Side-chain swaps in a minibinder against a cyanobacterial inorganic pyrophosphatase

The target is an inorganic pyrophosphatase from Cyanobacteriota, an enzyme that hydrolyses pyrophosphate to phosphate.

Target sequence: MDLKLIPAQPKLGLVNILVEIPAGSKNKYEFDRNMQSFTLEKVLHTSVHYPYDYGFIPNTIAEDGDPLDGMVIMDQPTFPGCIIASRPIGMLEIIDGKKYDQKILCIPDKDVRFDYVKSLNDIDTHRLDEIAEFFRTYTNLEKKTTKILGWKNIEAVSSLIQKCIRNN

Starting binder, 85 residues: RRRRDDFDFDLDDDDAEILRQVFRVARDIEYSDEDIVQLAAAAYLALQGGDLVPRRRNGNIYYYDGDEDVDEAIALLRRAYEEEQ

A model of the two together, with the target as the first chain:
Amino acid sequence: MDLKLIPAQPKLGLVNILVEIPAGSKNKYEFDRNMQSFTLEKVLHTSVHYPYDYGFIPNTIAEDGDPLDGMVIMDQPTFPGCIIASRPIGMLEIIDGKKYDQKILCIPDKDVRFDYVKSLNDIDTHRLDEIAEFFRTYTNLEKKTTKILGWKNIEAVSSLIQKCIRNN
Amino acid sequence: RRRRDDFDFDLDDDDAEILRQVFRVARDIEYSDEDIVQLAAAAYLALQGGDLVPRRRNGNIYYYDGDEDVDEAIALLRRAYEEEQ
């Protein structure tokens, strides 16, 4: 897999999410650029599971030098390495250990059942709370803390994506 | 009354750097001044060790530990933000 060939935006208003961890997984898969393959970085210590597909936007560099992270609301999980053309609708802002970070929330462009979703306001609050609670707790048994700051709407997400796209 | 109280000086070095990241990144992605202050207040309160309760403000959701400390944190972070400008 050559990440340089995967555009951050397949077209205006969309991003590509390269899935690392499918919904329902306790296995934290991670793409290793040196091995050019997915590795098992760890198995979560708690009983929680990733609520939706989770990965990153290729060819982006955030403040910390890593690509932007994204989560795609899916009715069924995909698989590690799946590329999902996705519409960003907001982002969760967190403090992960010593780092301010963002998790972009998306819906799949290819599933018409989500066509009505235009912003975070179209997602039930409980679903947003479940995502935030997952990130708040998933490392509790590892003596790591994640603090949840809030959800930000689509305008802020668009600015973040634009600032972090690498290149062209 | 003593005032050593400014947020920027009661945080350890790691926490102070997190708050600086919040100001820098939120400004770079063009948050409004008020949204930057609200986010910084949420970060400051979270670093104090509280778990937060969601509040809706202007289409965003912020998680705060309680209502009483929020106004004081916002006021203090607004002052720190203005001094950094």
């Amino acid at each position: 897999m050559d990440l340089k060939l995967i555009p951050a935006q397949p077209k205006l208003g969309l991003v590509n999410i390269l899935v690392e961890i499918p919904a329902g997984s306790k296995n934290k898969y991670e793409f290793d650029r040196n091995m050019q393959s997915f590795t098992l970085e760890k198995v979560l210590h708690t009983s929680v599971h990733y609520p939706y597909d989770y990965g990153f936007i290729p060819n982006t560099i955030a403040e910390d030098g890593d690509p932007l992270d994204g989560m795609v609301i899916m009715d069924q999980p995909t698989f590690p390495g799946c590329i999902i053309a996705s519409r960003p609708i907001g982002m969760l802002e967190i403090i992960d250990g010593k780092k301010y970070d963002q998790k972009i929330l998306c819906i799949p462009d290819k599933d018409v059942r989500f066509d009505y979703v235009k912003s975070l306001n179209d997602i039930d609050t409980h679903r947003l709370d479940e995502i935030a609670e997952f990130f708040r707790t998933y490392t509790n048994l590892e003596k790591k803390t994640t603090k949840i700051l809030g959800w930000k709407n689509i305008e802020a997400v668009s600015s973040l994506i634009q600032k972090c796209i690498r290149n062209n | 009354r003593r005032r050593r109280d400014d947020f920027d000086f009661d945080l350890d070095d790691d926490d102070a750097e997190i708050l600086r990241q919040v100001f820098r990144v939120a400004r770079d992605i063009e948050y409004s001044d008020e949204d930057i202050v609200q986010l910084a207040a949420a970060a400051y309160l979270a670093l104090q060790g509280g778990d937060l309760v969601p509040r809706r403000r202007n289409g965003n959701i912020y998680y705060y530990d309680g209502d009483e400390d929020v106004d004081e944190a916002i006021a203090l972070l607004r002052r720190a933000y203005e001094e950094e400008q």

The site spans two stretches of target strand, M91 to Q102 and K147 to K152, with neighbouring loops and helices. The binder approaches it with helices 2 and 3 and a pair of strands. All structures and changes in binding described here are computed, not measured. Each variant is made from the working design, the best so far, and compared with it.

1. The Y31D/L39N variant is predicted to underperform the starting design. The binder's loop residue Y31 lies against target M91, E93, K152 and A156 and hydrogen-bonds to E93; aspartate keeps no steady contact. In helix 3, asparagine trades leucine's packing on target E93, Y100 and L149 for a hydrogen bond to K152, probably a poor exchange.

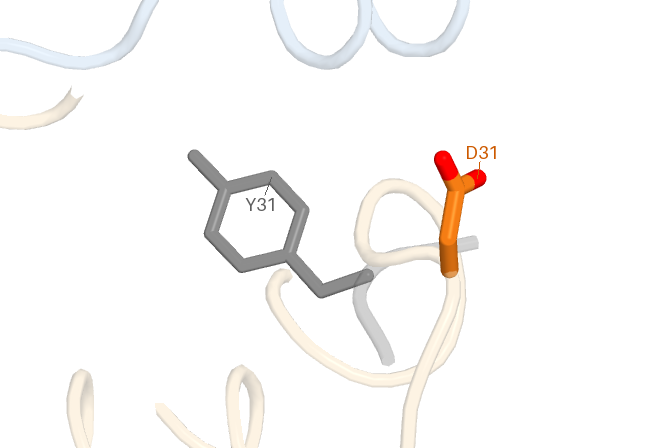
Y31D, with the old binder laid onto the new pose and no target residue near enough to draw; close-ups show old side chains in gray, new ones in orange and target residues in blue. The close-ups each come from a single predicted structure, whose polar contacts are dashed; the text follows the consensus of the predictions, so the two can differ.

2. The I18V/I29R/Q38L variant is expected to leave the binder better able to bind, and becomes the working design. In helix 2, I29 rests on target S159, L160 and K163, whereas arginine forms a salt bridge with E63, hydrogen-bonds to Y100 and Q102, and packs against Y100 and L160. Valine retains position 18's contacts with target I95 and K98, and position 38 makes no lasting contact. The arginine's network is the likeliest cause, though it is not tested alone.

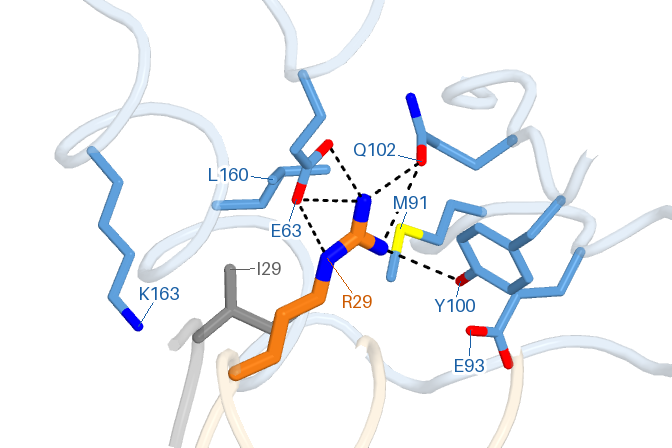
I29R with target E63, M91, E93, Y100, Q102, L160 and K163.

3. For L39S/A46S, the prediction is a looser binder. Serine 39 hydrogen-bonds to target K152 but gives up leucine's packing on E93 and L149, and the binder's A43 and Y63 also lose packing on L149. Position 46 still meets target K147, so suspicion falls on the exposure of a hydrophobic patch.

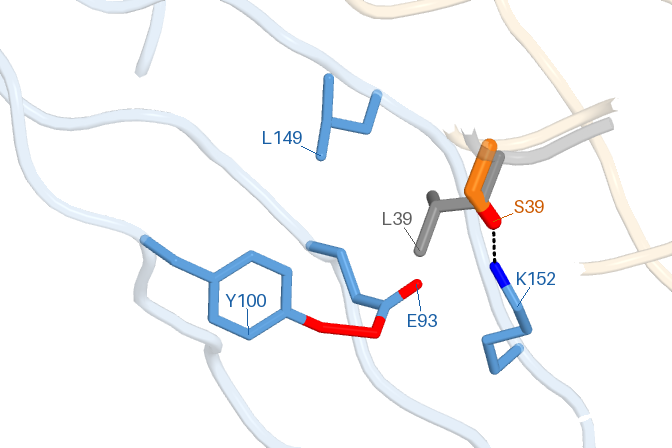
L39S with target E93, Y100, L149 and K152.

4. According to the structural model, L39N/R56N greatly decreases binding. Asparagine 39 again bonds to target K152 at the expense of packing around L149. In strand 1, the shorter N56 only grazes target N121, losing arginine's hydrogen bond. Both losses may contribute.

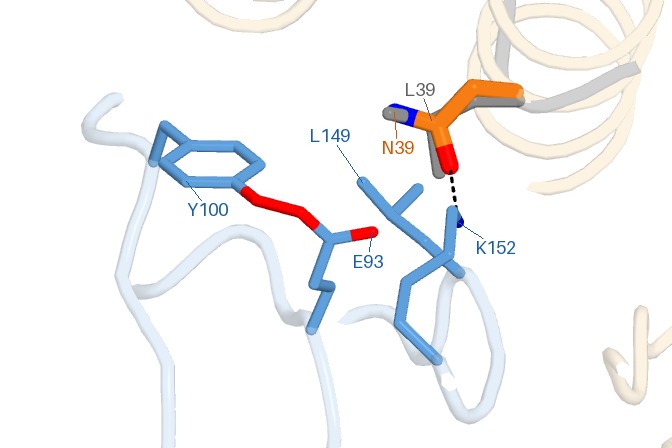
L39N with target E93, Y100, L149 and K152.

5. The D15L/P54E variant's predicted binding falls far below the working design's. Leucine removes a helix 2 salt bridge to target K98, although the binder's D14 forms one instead. In strand 1, P54 scarcely reaches target D129, and glutamate brings a like charge beside it, making repulsion a plausible cause.

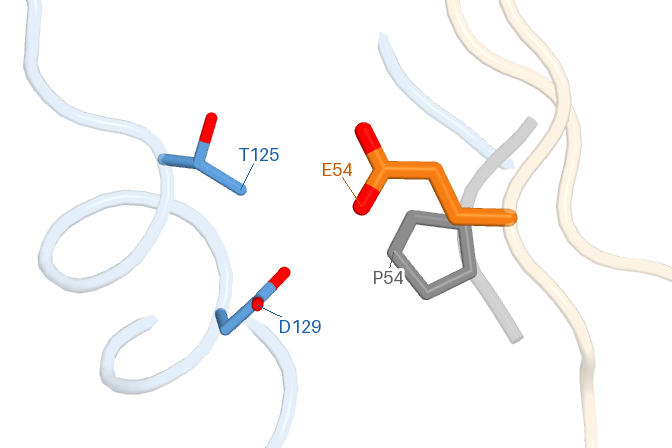
P54E with target T125 and D129.

6. Q21Y/Y31F/A42S is modelled as leaving the binder much less able to bind. Tyrosine 21 still lies against target Y100 but lacks glutamine's hydrogen bond to its backbone. Phenylalanine 31 packs on target M91 and K152, with no hydroxyl to offer E93. Serine 42 keeps alanine's contact with target L149 and adds a bond to its backbone, apparently too little to compensate.

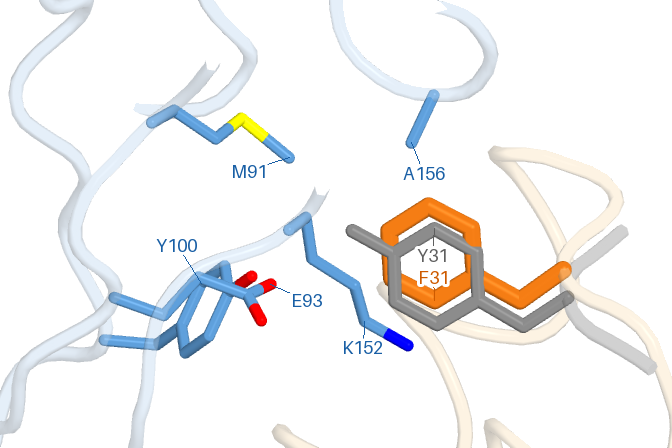
Y31F with target M91, E93, Y100, K152 and A156.

7. D14E/A73V is computed to give a tighter binder, and both swaps are carried into the working design. Glutamate 14 rests against target K98 as aspartate does, while position 73, in helix 4, has no steady target contact with either side chain. The contacts do not explain the gain.

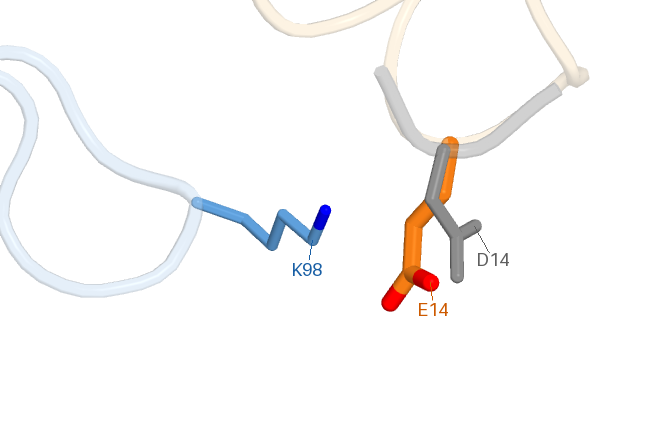
D14E with target K98.

8. In the model, D10L/V25Q decreases binding. Loop position 10 stays out of contact. In helix 2, glutamine keeps valine's contact with target Y100 and extends to E63 without a hydrogen bond, while the binder's D28 loses its backbone bond to target K163. A polar amide left without a partner may be the cost.

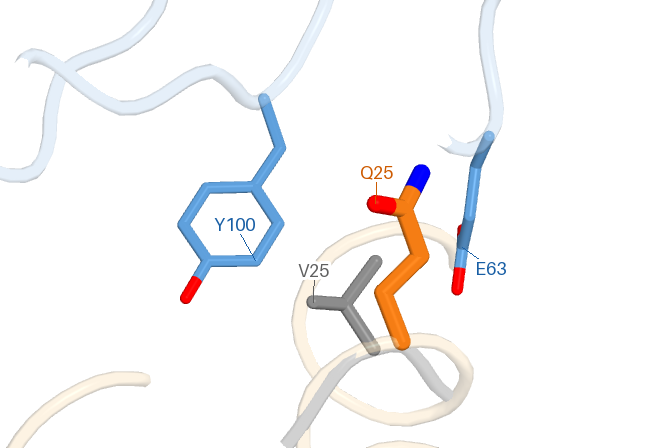
V25Q with target E63 and Y100.

9. The V25Q/D28R/Y31D variant's predicted binding roughly parallels the working design's, which is retained. Here Q25 does hydrogen-bond to target E63, and the binder's R28 and R24 form salt bridges with it. Against this, the backbone bond from position 28 to target K163 goes, D31 lacks tyrosine's bond to E93, and the binder's R29 loses its bridge to E63. Gains and losses seem to cancel.

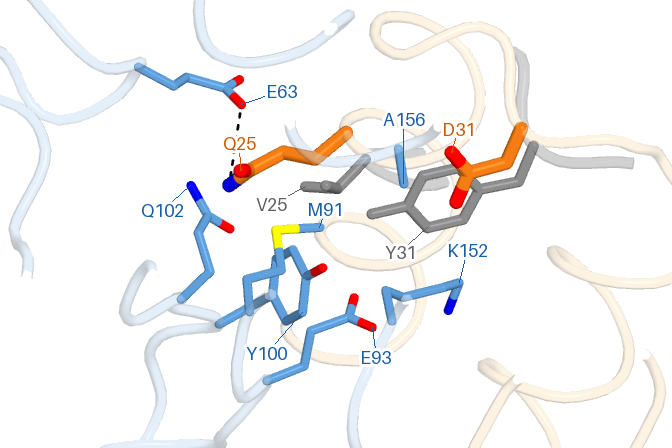
Y31D and V25Q with target E63, M91, E93, Y100, Q102, K152 and A156.

10. A42L/A43L/L47R is expected to leave the binder far less able to bind. Both helix 3 alanines sit against target L149. Leucine 43 keeps that contact and adds I95, but leucine 42 hardly meets L149, and arginine 47 abandons the packing on I95. Added bulk may displace the helix, though the lost hydrophobic contact could matter as much.

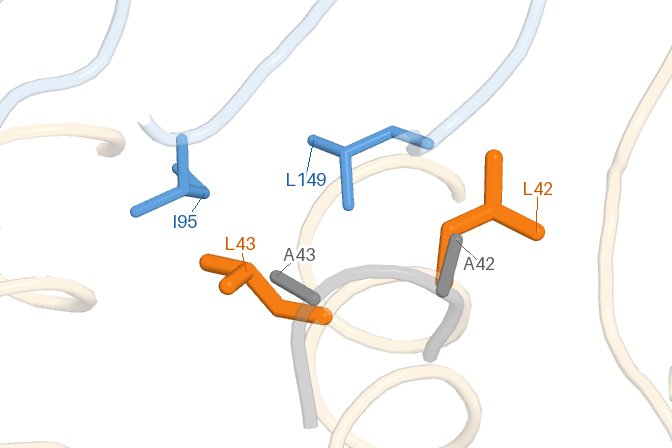
A43L and A42L with target I95 and L149.

11. With V25Q/D51E, a looser binder is predicted. Loop position 51 holds no contact before or after. Glutamine 25 again touches target E63 and Y100 without a hydrogen bond, and the binder loses Q21's packing on Y100 and R29's bridge to E63. The longer side chain seems to unsettle its neighbours.

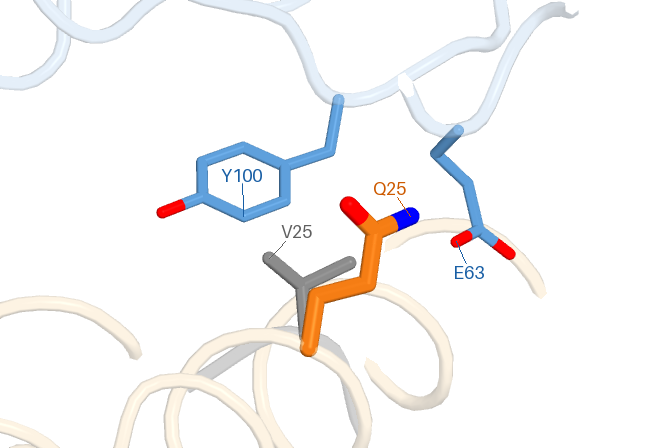
V25Q with target E63 and Y100.

12. The structural model has Q21S/L52F/I61M sharply decreasing binding. Serine 21 loses both the hydrogen bond and the packing on target Y100. In the strands, F52 expands a marginal contact with target I148 to include A132, E133 and R136, and M61 keeps the backbone pairing with W151 while adding T125. The binder's N60 and Y62, however, lose their bonds to target N153 and K152. The extra packing apparently cannot replace these anchors.

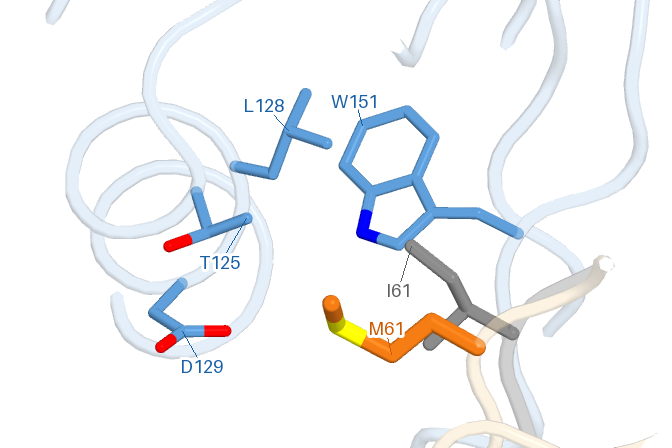
I61M with target T125, L128, D129 and W151.

13. The A43V/L47D/L52N variant is predicted to underperform the working design by a wide margin. Valine 43 still meets target L149, and asparagine 52 gives up only a faint contact with I148. Aspartate 47 leaves target I95 for a salt bridge with K147. As with arginine here, a charged residue seems a poor substitute for leucine, although neither is tested alone.

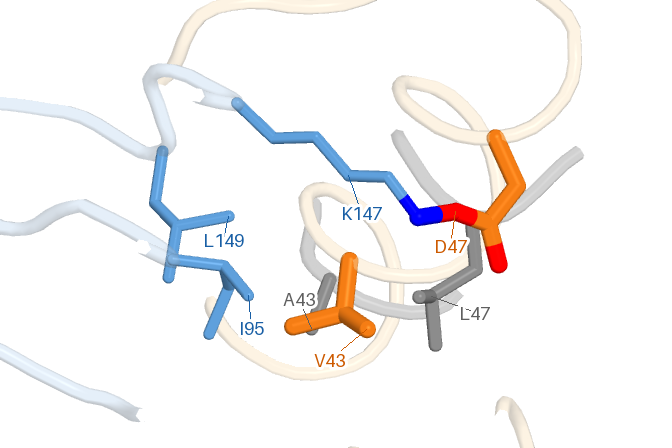
A43V and L47D with target I95, K147 and L149.

14. D28R/Y31D is expected to leave the binder about as able to bind, and is not adopted. Arginine 28 swaps the backbone bond to target K163 for a salt bridge with E63, and aspartate 31 replaces the bond to E93 with a bridge to K152. The binder's R29 loses its links to target E63 and Q102 and lies near the like-charged K152. The aromatic ring at 31 thus appears dispensable in this setting.

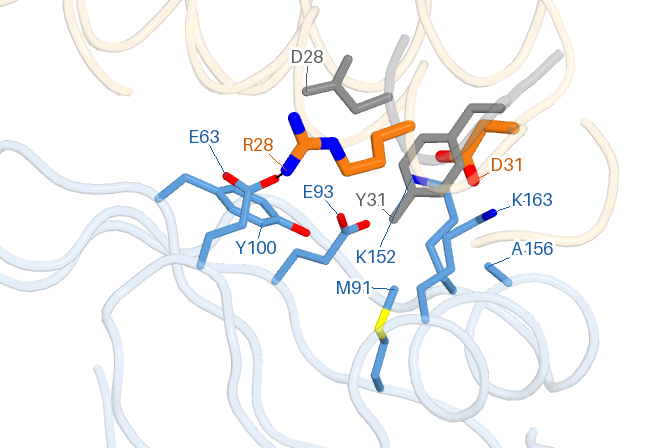
Y31D and D28R with target E63, M91, E93, Y100, K152, A156 and K163.

15. For D28R/I74L, the model points to a looser binder. Arginine 28 makes the same exchange of target K163 for E63. Position 74, in helix 4, has no steady target contact, yet the binder's L47 comes away from target I95. Since D28R also appears in variants that hold level, the arginine cannot simply be blamed.

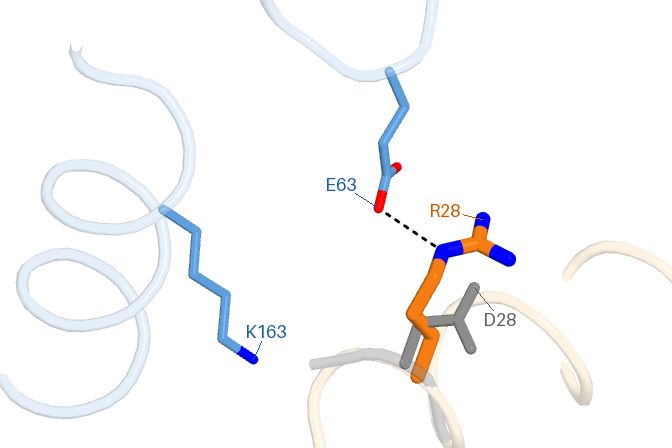
D28R with target E63 and K163.

16. According to the model, Q21Y/L52M/N60S decreases binding. Tyrosine 21 packs on target K99 and Y100 without glutamine's backbone bond, and serine 60, in strand 2, loses asparagine's bond to the backbone of target N153. Methionine 52 reaches target A132, R136 and I148, but broader packing again seems not to repay lost hydrogen bonds.

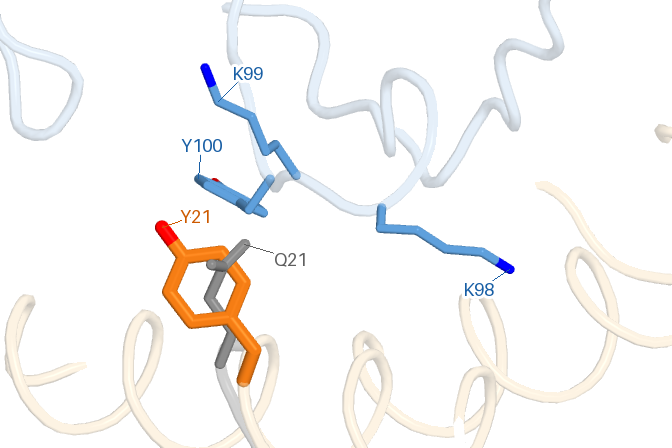
Q21Y with target K98, K99 and Y100.

17. The R29F/P54H variant's predicted binding falls far short of the working design's. No reliable pose emerges, so new contacts cannot be described. Phenylalanine cannot reproduce arginine's polar bonds to target E63, Y100 and Q102, and histidine replaces a proline near target D129; either could be responsible.

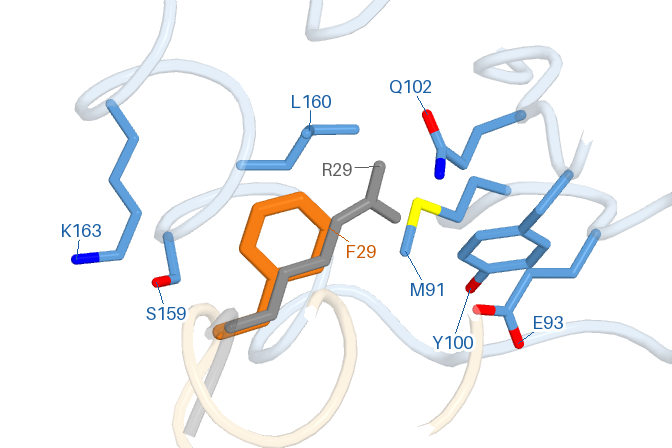
R29F with target M91, E93, Y100, Q102, S159, L160 and K163.

The best design is variant 7, which carries D14E/I18V/I29R/Q38L/A73V. It is predicted to bind far better than the start, through a confidently modelled interface.

Final sequence: RRRRDDFDFDLDDEDAEVLRQVFRVARDREYSDEDIVLLAAAAYLALQGGDLVPRRRNGNIYYYDGDEDVDEVIALLRRAYEEEQ

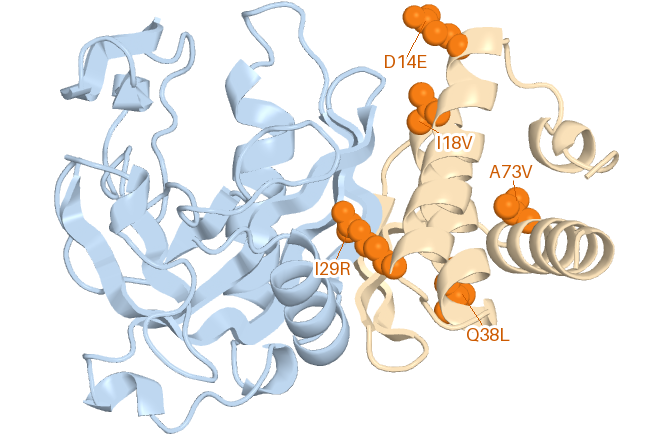
The final complex, with the target pale blue, the binder pale orange and side chains that differ from the start as orange spheres.

Because swaps always come in groups, the preferences of single positions remain inferences. The predictions favor a close hydrophobic fit over target L149 and I95, supplied by the binder's L39 and L47 and small alanines at 42 and 43. On helix 2 they favor arginine at 29 for target E63, Y100 and Q102, glutamine at 21 for the Y100 backbone, valine at 25, and acidic residues at 14 and 15 beside target K98. Tyrosine at 31 serves target E93, though aspartate is tolerated alongside R28. The binder's I61 and Y63 pair with the backbone of target W151 and L149, supported by hydrogen bonds from R56, N60 and Y62. The predictions argue against polar residues at binder position 39, charges at 47, an acid at 54 beside target D129, and giving up established hydrogen bonds for extra bulk.